The starting design was a 93-residue helical minibinder directed against a bacterial sigma-70 family RNA polymerase sigma factor.

Target sequence: MSADVTANPPAREDTPESTDAVVDRVVVQQTLDQLGPPQDEILRMAYTEDLPLKTIAERLDMPLGTVKSHIHRGLARMRKSLEVHND

Starting binder sequence: EEEEEEEEEEYKALIKALKPLVDEFMEKEDEEDEESDKILLAIARMFISLPAVRALLKNKKGGRKAIRRLLKAAERNAKYVEEKLKRMKEEEQ

Predicted structure:
Amino acid sequence: MSADVTANPPAREDTPESTDAVVDRVVVQQTLDQLGPPQDEILRMAYTEDLPLKTIAERLDMPLGTVKSHIHRGLARMRKSLEVHND
Amino acid sequence: EEEEEEEEEEYKALIKALKPLVDEFMEKEDEEDEESDKILLAIARMFISLPAVRALLKNKKGGRKAIRRLLKAAERNAKYVEEKLKRMKEEEQ
Repeated sequence: MSADVTANPPAREDTPESTDAVVDRVVVQQTLDQLGPPQDEILRMAYTEDLPLKTIAERLDMPLGTVKSHIHRGLARMRKSLEVHND
Repeated sequence: EEEEEEEEEEYKALIKALKPLVDEFMEKEDEEDEESDKILLAIARMFISLPAVRALLKNKKGGRKAIRRLLKAAERNAKYVEEKLKRMKEEEQ
């Protein structure tokens, strides 16, 4: 029984959920760290846990309006970061 | 090499598309309903995905699969925002 020499794939090193998934999470966390609390915690839940804003507000013991205000502020700061613009 | 240029162009296109969507939504920010909350959440997710892509592109050392995954996530959220804003405009007419 002689198989093709090319029939021997190194699949264990090419698992797409091992290395790239870790890099995604690290880079996303670095982005969130730039915001500082409480915006980083709010946006982390929004990004990673797929939770409604009402649920995020409940978990943080915050009024929904306060959560929305922090998200807006965080977005404004990140918009500047994305454009690499200086004031 | 050519793939890196495509990913950078994709990133720039999404940033360009994102700005008018955010501006349009912010003009309606005083709406207090569940649909507006979902749109805000989708926008927030893009603002996390896209800076992550930018950081990976600047690194130049890898994460090509990560870049594509983050871009696909940003594209899904952009389409969601687009569709919801379009539907809201049609319902207001």

The binder's second helix formed most of the interface, laying Leu40, Leu41, Ile43, Phe47, Ile48 and Pro51 against a largely nonpolar face of the target's helices. Its first helix reached target His72, Leu82 and Glu83, and its third lay near target Asp20 and Asp24. All structures and effects described here came from a structure prediction model, and real binding may differ. Each variant carried a single replacement in the binder and was compared with the working design, the best obtained up to that point.

## Variant 1: I15T

Ile15, in the binder's first helix, rested against target Leu82. Replacing it with threonine was predicted to leave binding about the same. The smaller, more polar side chain only grazed target Leu82 and Asn86, and binder Ile48 lost contact with target Met78. Close packing at position 15 appeared to matter little, and isoleucine was retained.

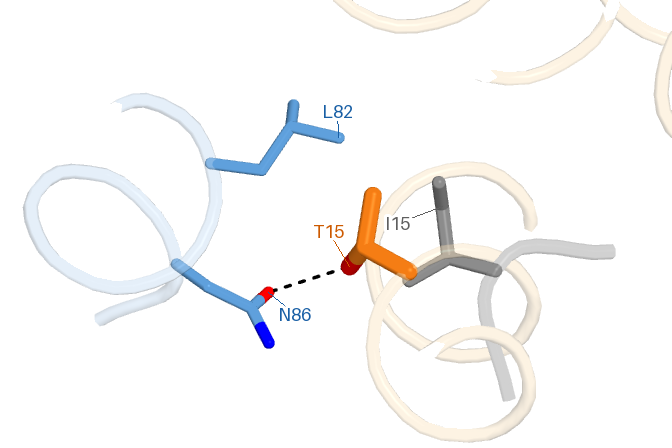
Close-up of I15T, with the old side chain in gray, the new one in orange, and target Leu82 and Asn86 in blue. In every panel, a dashed line is a polar contact in that particular model; the text follows the consensus of the predictions, so the two can differ.

## Variant 2: K19F

One turn further along, binder Lys19 lay against target Glu83 and formed a salt bridge with it. The phenylalanine variant was predicted to bind better and became the working design. Its ring packed against target Arg79, Leu82 and Glu83, although binder Ile48 lost its contact with target Met78. Covering the leucine and the aliphatic parts of the two charged side chains was probably worth more than an exposed ion pair.

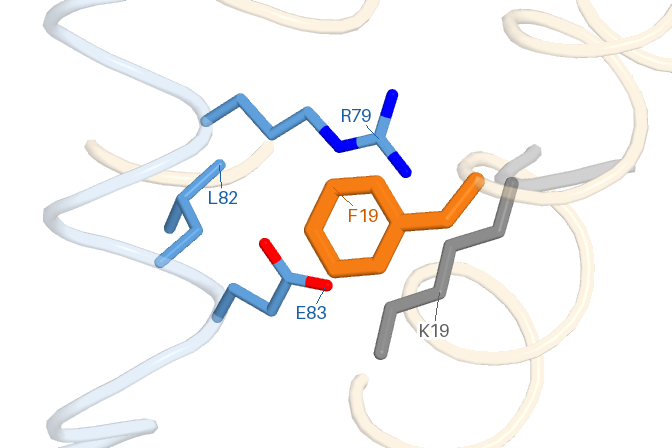
K19F with target Arg79, Leu82 and Glu83.

## Variant 3: A52V

Ala52, in the binder's second helix, touched target Val27. The predicted effect of valine here was neutral, and it was not adopted. Valine reached target Val28 as well, but binder Pro51 lost target Thr31 and binder Leu56 lost target Val27. The added bulk may simply have traded one contact for others.

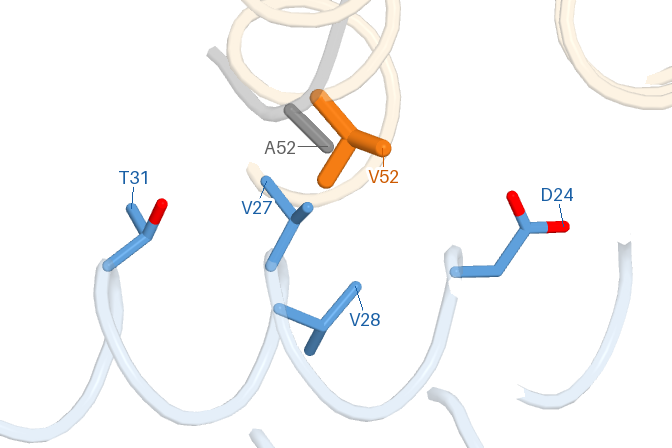
A52V with target Asp24, Val27, Val28 and Thr31.

## Variant 4: L56F

Binder Leu56, which also lay against target Val27, was changed to phenylalanine. Predicted binding was essentially unchanged, so leucine stayed. The ring found no stable partner on the target, while binder Ile43 gained contact with target Leu75 and binder Leu50 with target Leu82. The lost contact was perhaps minor, or offset by these gains.

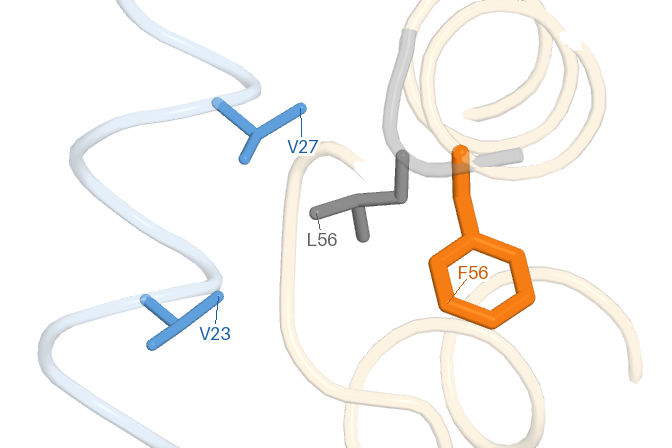
L56F with target Val23 and Val27.

## Variant 5: R45K

Arg45, in the binder's second helix, donated a hydrogen bond to the backbone of target Ala46 and leaned on target Tyr47. With lysine, the design was expected to be an equally strong binder, and arginine was kept. Lysine preserved the Tyr47 contact and exchanged the hydrogen bond for a salt bridge with target Asp50, suggesting that either long, positive side chain suited the site.

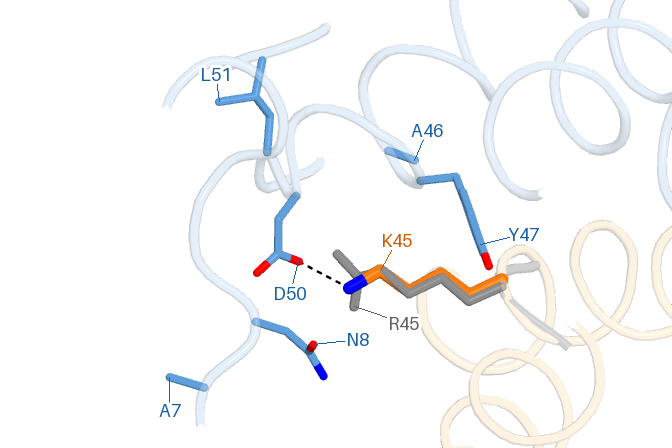
R45K with nearby target residues, including Ala46, Tyr47 and Asp50.

## Variant 6: L40F

Phenylalanine was next placed at binder position 40, where leucine sat against target Ile71 and His72. This replacement was predicted to impair binding and was discarded. The ring touched target Lys68 and Leu75 in addition to the original partners, and binder Ala66 gained contact with target Asp24, but the backbone hydrogen bond between binder Glu31 and target Lys68 disappeared. A bulky, rigid ring may have displaced the neighboring loop at a site that leucine already filled adequately.

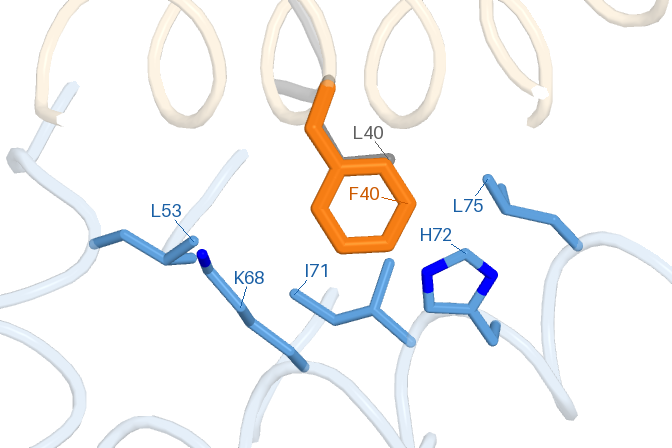
L40F with target Leu53, Lys68, Ile71, His72 and Leu75.

## Variant 7: F19Y

Binder Phe19, which covered target Arg79, Leu82 and Glu83, was replaced with tyrosine. The result was a comparable predicted binder, and phenylalanine remained. Tyrosine kept Arg79 and Glu83 but no longer packed on Leu82. The aromatic ring common to both residues therefore seemed to be the useful feature, with no net benefit from the hydroxyl.

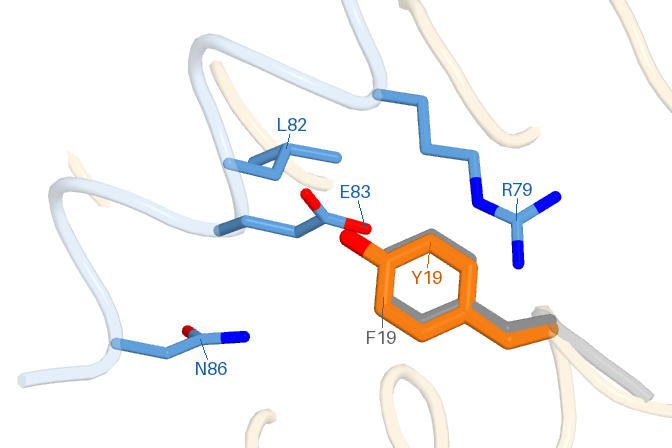
F19Y with target Arg79, Leu82, Glu83 and Asn86.

## Variant 8: Y11Q

Tyr11, early in the binder's first helix, made only glancing contact with target Leu82 and Asn86. Glutamine had little predicted effect and was not carried forward. It made no lasting contact with the target, which suggested that the tyrosine had contributed little at this edge.

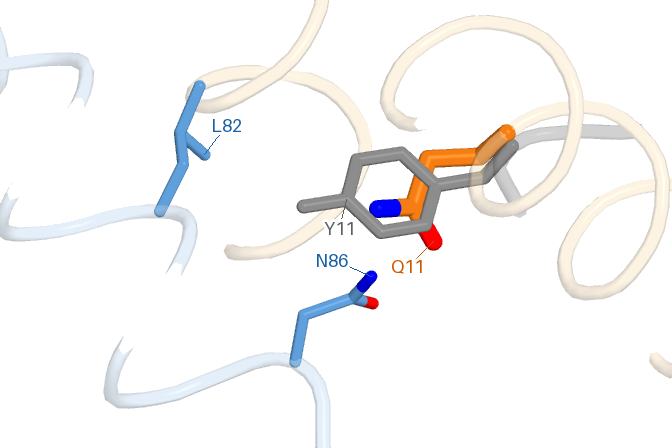
Y11Q with target Leu82 and Asn86.

## Variant 9: K65V

In the binder's third helix, Lys65 lay against target Asp20. The valine variant was predicted to bind about as well, and lysine was retained. Valine still touched Asp20, so a positive charge did not appear necessary here despite the acidic neighbor.

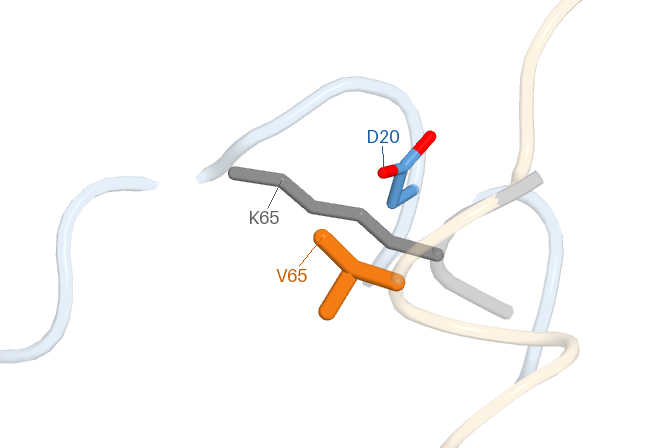
K65V with target Asp20.

## Variant 10: R76L

Arg76, further along the binder's third helix, had no persistent contact with the target. Exchanging it for leucine made no appreciable difference to predicted binding, and the working design stood. Leucine likewise found no partner, so the added hydrophobic surface presumably had nothing to bury against.

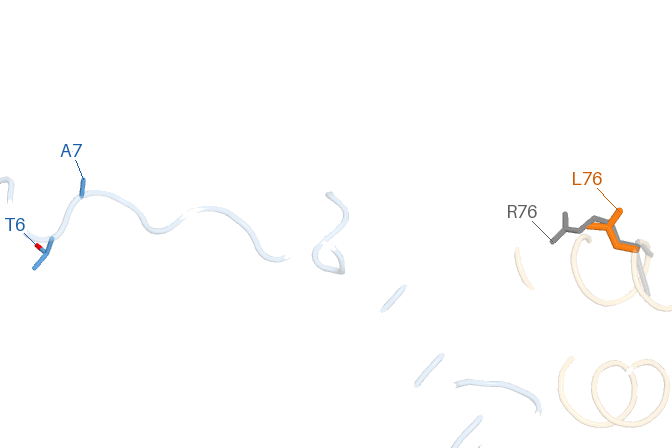
R76L with target Thr6 and Ala7.

## Variant 11: N77Q

The adjacent binder residue, Asn77, also lacked a steady target contact and was lengthened to glutamine. The predicted effect was neutral, and asparagine stayed. Glutamine did not engage the target either. Elsewhere, binder Ile43 gained target Leu75 and binder Leu41 lost target Pro52, shifts that apparently had little net consequence.

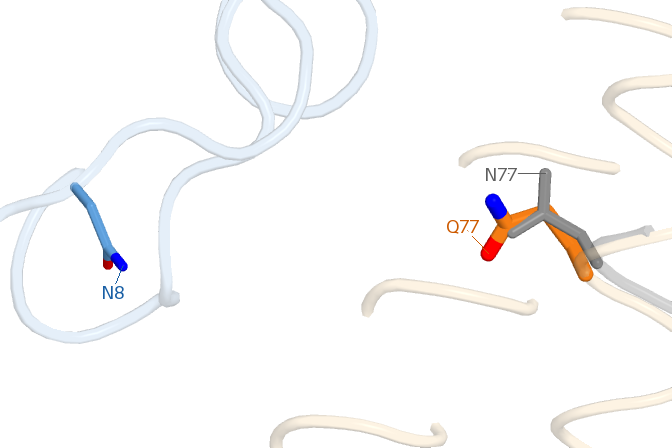
N77Q with target Asn8.

## Variant 12: L18A

Leu18, in the binder's first helix, did not consistently touch the target. With alanine in its place, the design was expected to be a stronger binder, and it became the working design.

Alanine made no target contact of its own. Binder Ile43 gained contact with target Leu75, binder Arg45 packed on target Pro10 and hydrogen bonded to its backbone, and binder Leu41 lost target Pro52. The smaller side chain may have let the binder's helices settle differently. The contacts did not establish the cause, however, since the same Ile43 and Leu41 shifts had accompanied N77Q without benefit.

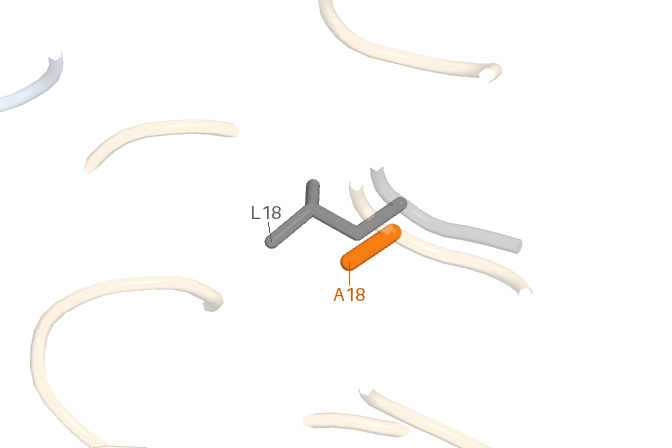
L18A, with no target residue close enough to be drawn.

## Variant 13: P51L

Pro51, in the binder's second helix, sat against target Thr31, Met78 and Leu82. Leucine at this position was predicted to improve binding and was carried forward.

It touched the same residues, and neighboring binder Leu50 gained contact with target Leu82. Binder Leu40 lost a contact with target Lys68, and binder Arg45 lost its interactions with target Pro10. Leucine may have filled this largely nonpolar patch more completely. Unlike proline, it also has a backbone NH, which may have allowed a more regular helix.

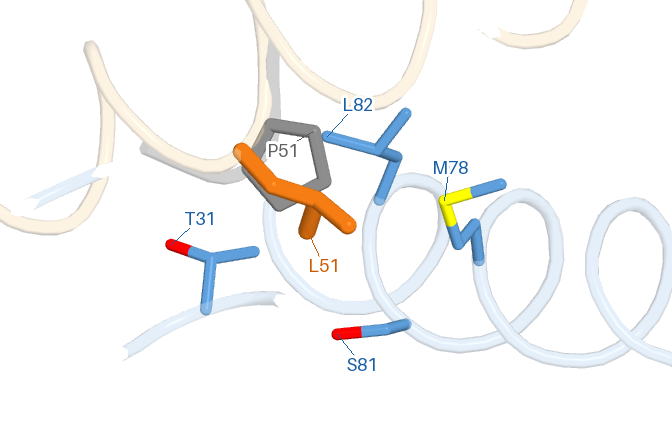
P51L with target Thr31, Met78, Ser81 and Leu82.

## Variant 14: F47Y

Binder Phe47 occupied the middle of the interface, against target Leu75, Met78, Arg79 and Leu82. The tyrosine variant was neither a better nor a poorer predicted binder, and phenylalanine was kept. Tyrosine maintained all of these contacts, and binder Leu40 gained target Leu75. The site seemed to accommodate the hydroxyl without rewarding it.

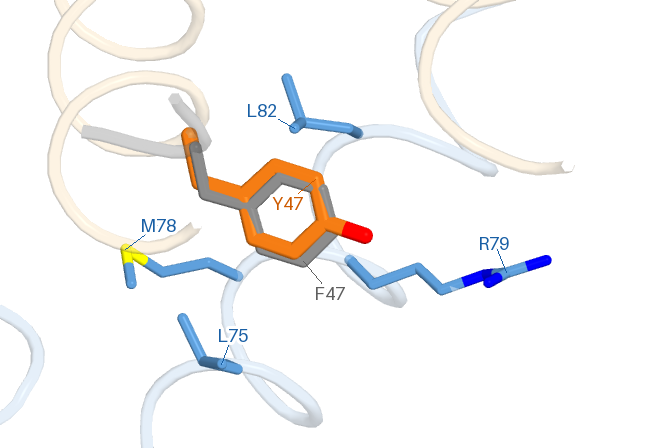
F47Y with target Leu75, Met78, Arg79 and Leu82.

## Variant 15: R54Q

Arg54, in the binder's second helix, hydrogen bonded to both the backbone and the side chain of target Ser81. Glutamine was predicted to leave binding much as it was and was not adopted. It preserved only the backbone bond, implying that neither the charge nor the side-chain bond was essential.

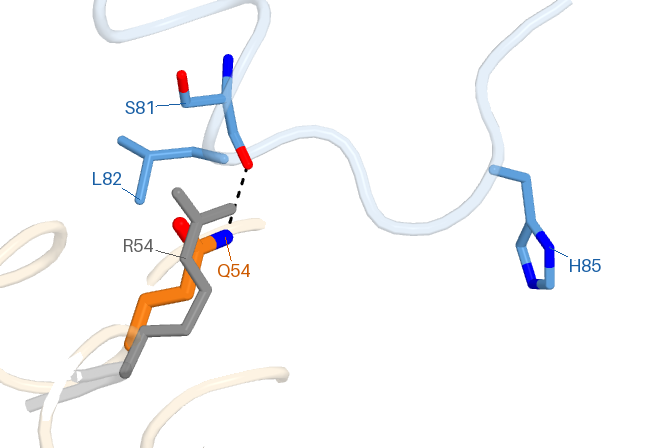
R54Q with target Ser81, Leu82 and His85.

## Variant 16: K65R

Binder Lys65, which by this stage only brushed target Asp20, was changed to arginine. The variant was expected to be a binder of similar strength, so lysine remained. Arginine packed against Asp20 and formed a salt bridge with it. Together with the valine result, this suggested that charge mattered little at this position, probably because water competes for exposed ion pairs.

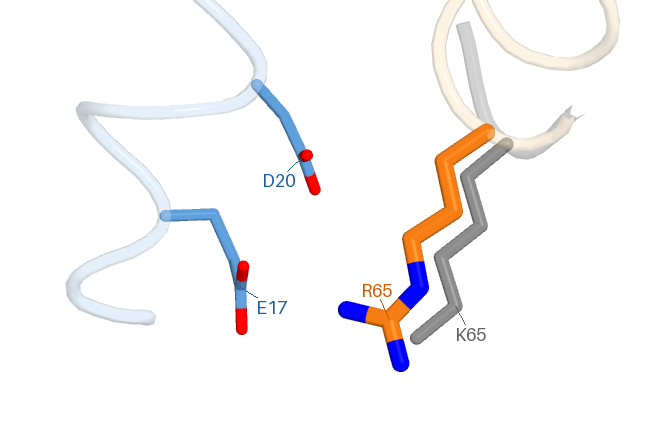
K65R with target Glu17 and Asp20.

## Variant 17: G63S

Gly63 lay in the loop before the binder's third helix, without stable target contact. Serine had a negligible predicted effect and was not retained. It too stayed clear of the target, and binder Leu41 lost contact with target Ala46. The loop apparently tolerated a small side chain.

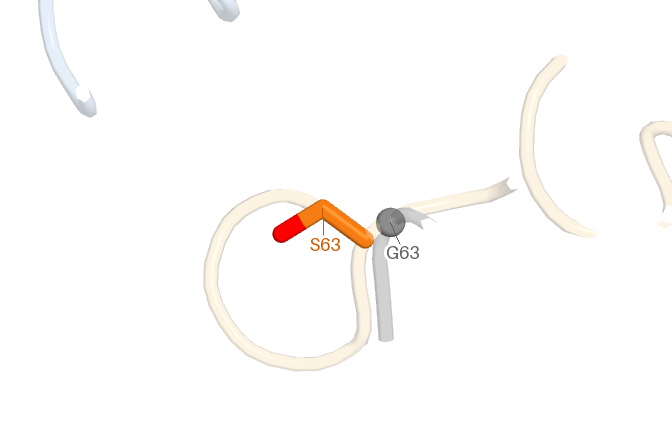
G63S, with no target residue near enough to be drawn.

## The final design

The best design overall carried K19F, L18A and P51L. It was predicted to bind far better than the starting design, and its interface was modelled with confidence.

Final binder sequence: EEEEEEEEEEYKALIKAAFPLVDEFMEKEDEEDEESDKILLAIARMFISLLAVRALLKNKKGGRKAIRRLLKAAERNAKYVEEKLKRMKEEEQ

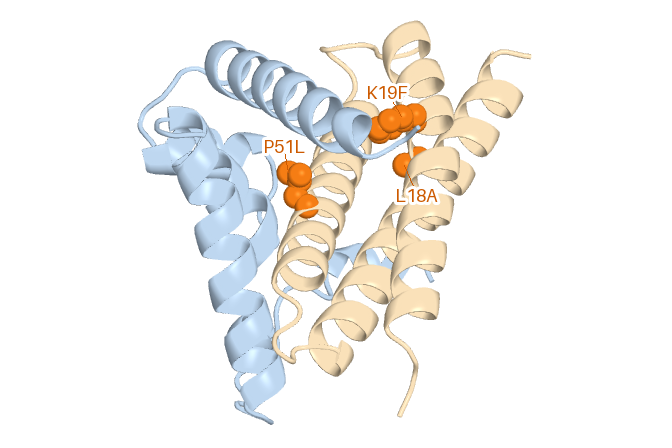
The whole final complex, with the target in pale blue, the binder in pale orange, and side chains that differ from the start as orange spheres.

## What the predictions favored

The modelled interface centered on nonpolar packing by the binder's second helix. Binder Phe47 covered target Leu75, Met78, Arg79 and Leu82, and tyrosine served equally well. Binder Ile48 lay among target Val28, Leu32, Leu43, Tyr47 and Met78, flanked by binder Leu41 and Ile43, though none of these binder residues was varied. The predictions favored leucine over proline at binder position 51, against target Thr31, Met78 and Leu82, and an aromatic ring over lysine at binder position 19, beside target Arg79 and Glu83. They also favored alanine over leucine at binder position 18, apparently through an indirect effect.

The polar rim was more permissive. Binder position 45 accepted arginine or lysine near target Tyr47, and position 54 accepted either arginine or glutamine as a donor to the backbone of target Ser81. The salt bridges from binder Asp37 to target Lys68 and from binder Arg69 to target Asp24 were present in both the starting and final models but were not tested.

The predictions argued against phenylalanine at binder position 40, where leucine was the better match for target Ile71 and His72. They offered no reward for extra bulk at binder positions 52 and 56, for a salt bridge from position 65, or for the replacements tried at positions 63, 76 and 77, away from the interface. Overall, they favored nonpolar side chains sized to their sites, especially around target Met78 and Leu82, over simply adding contacts.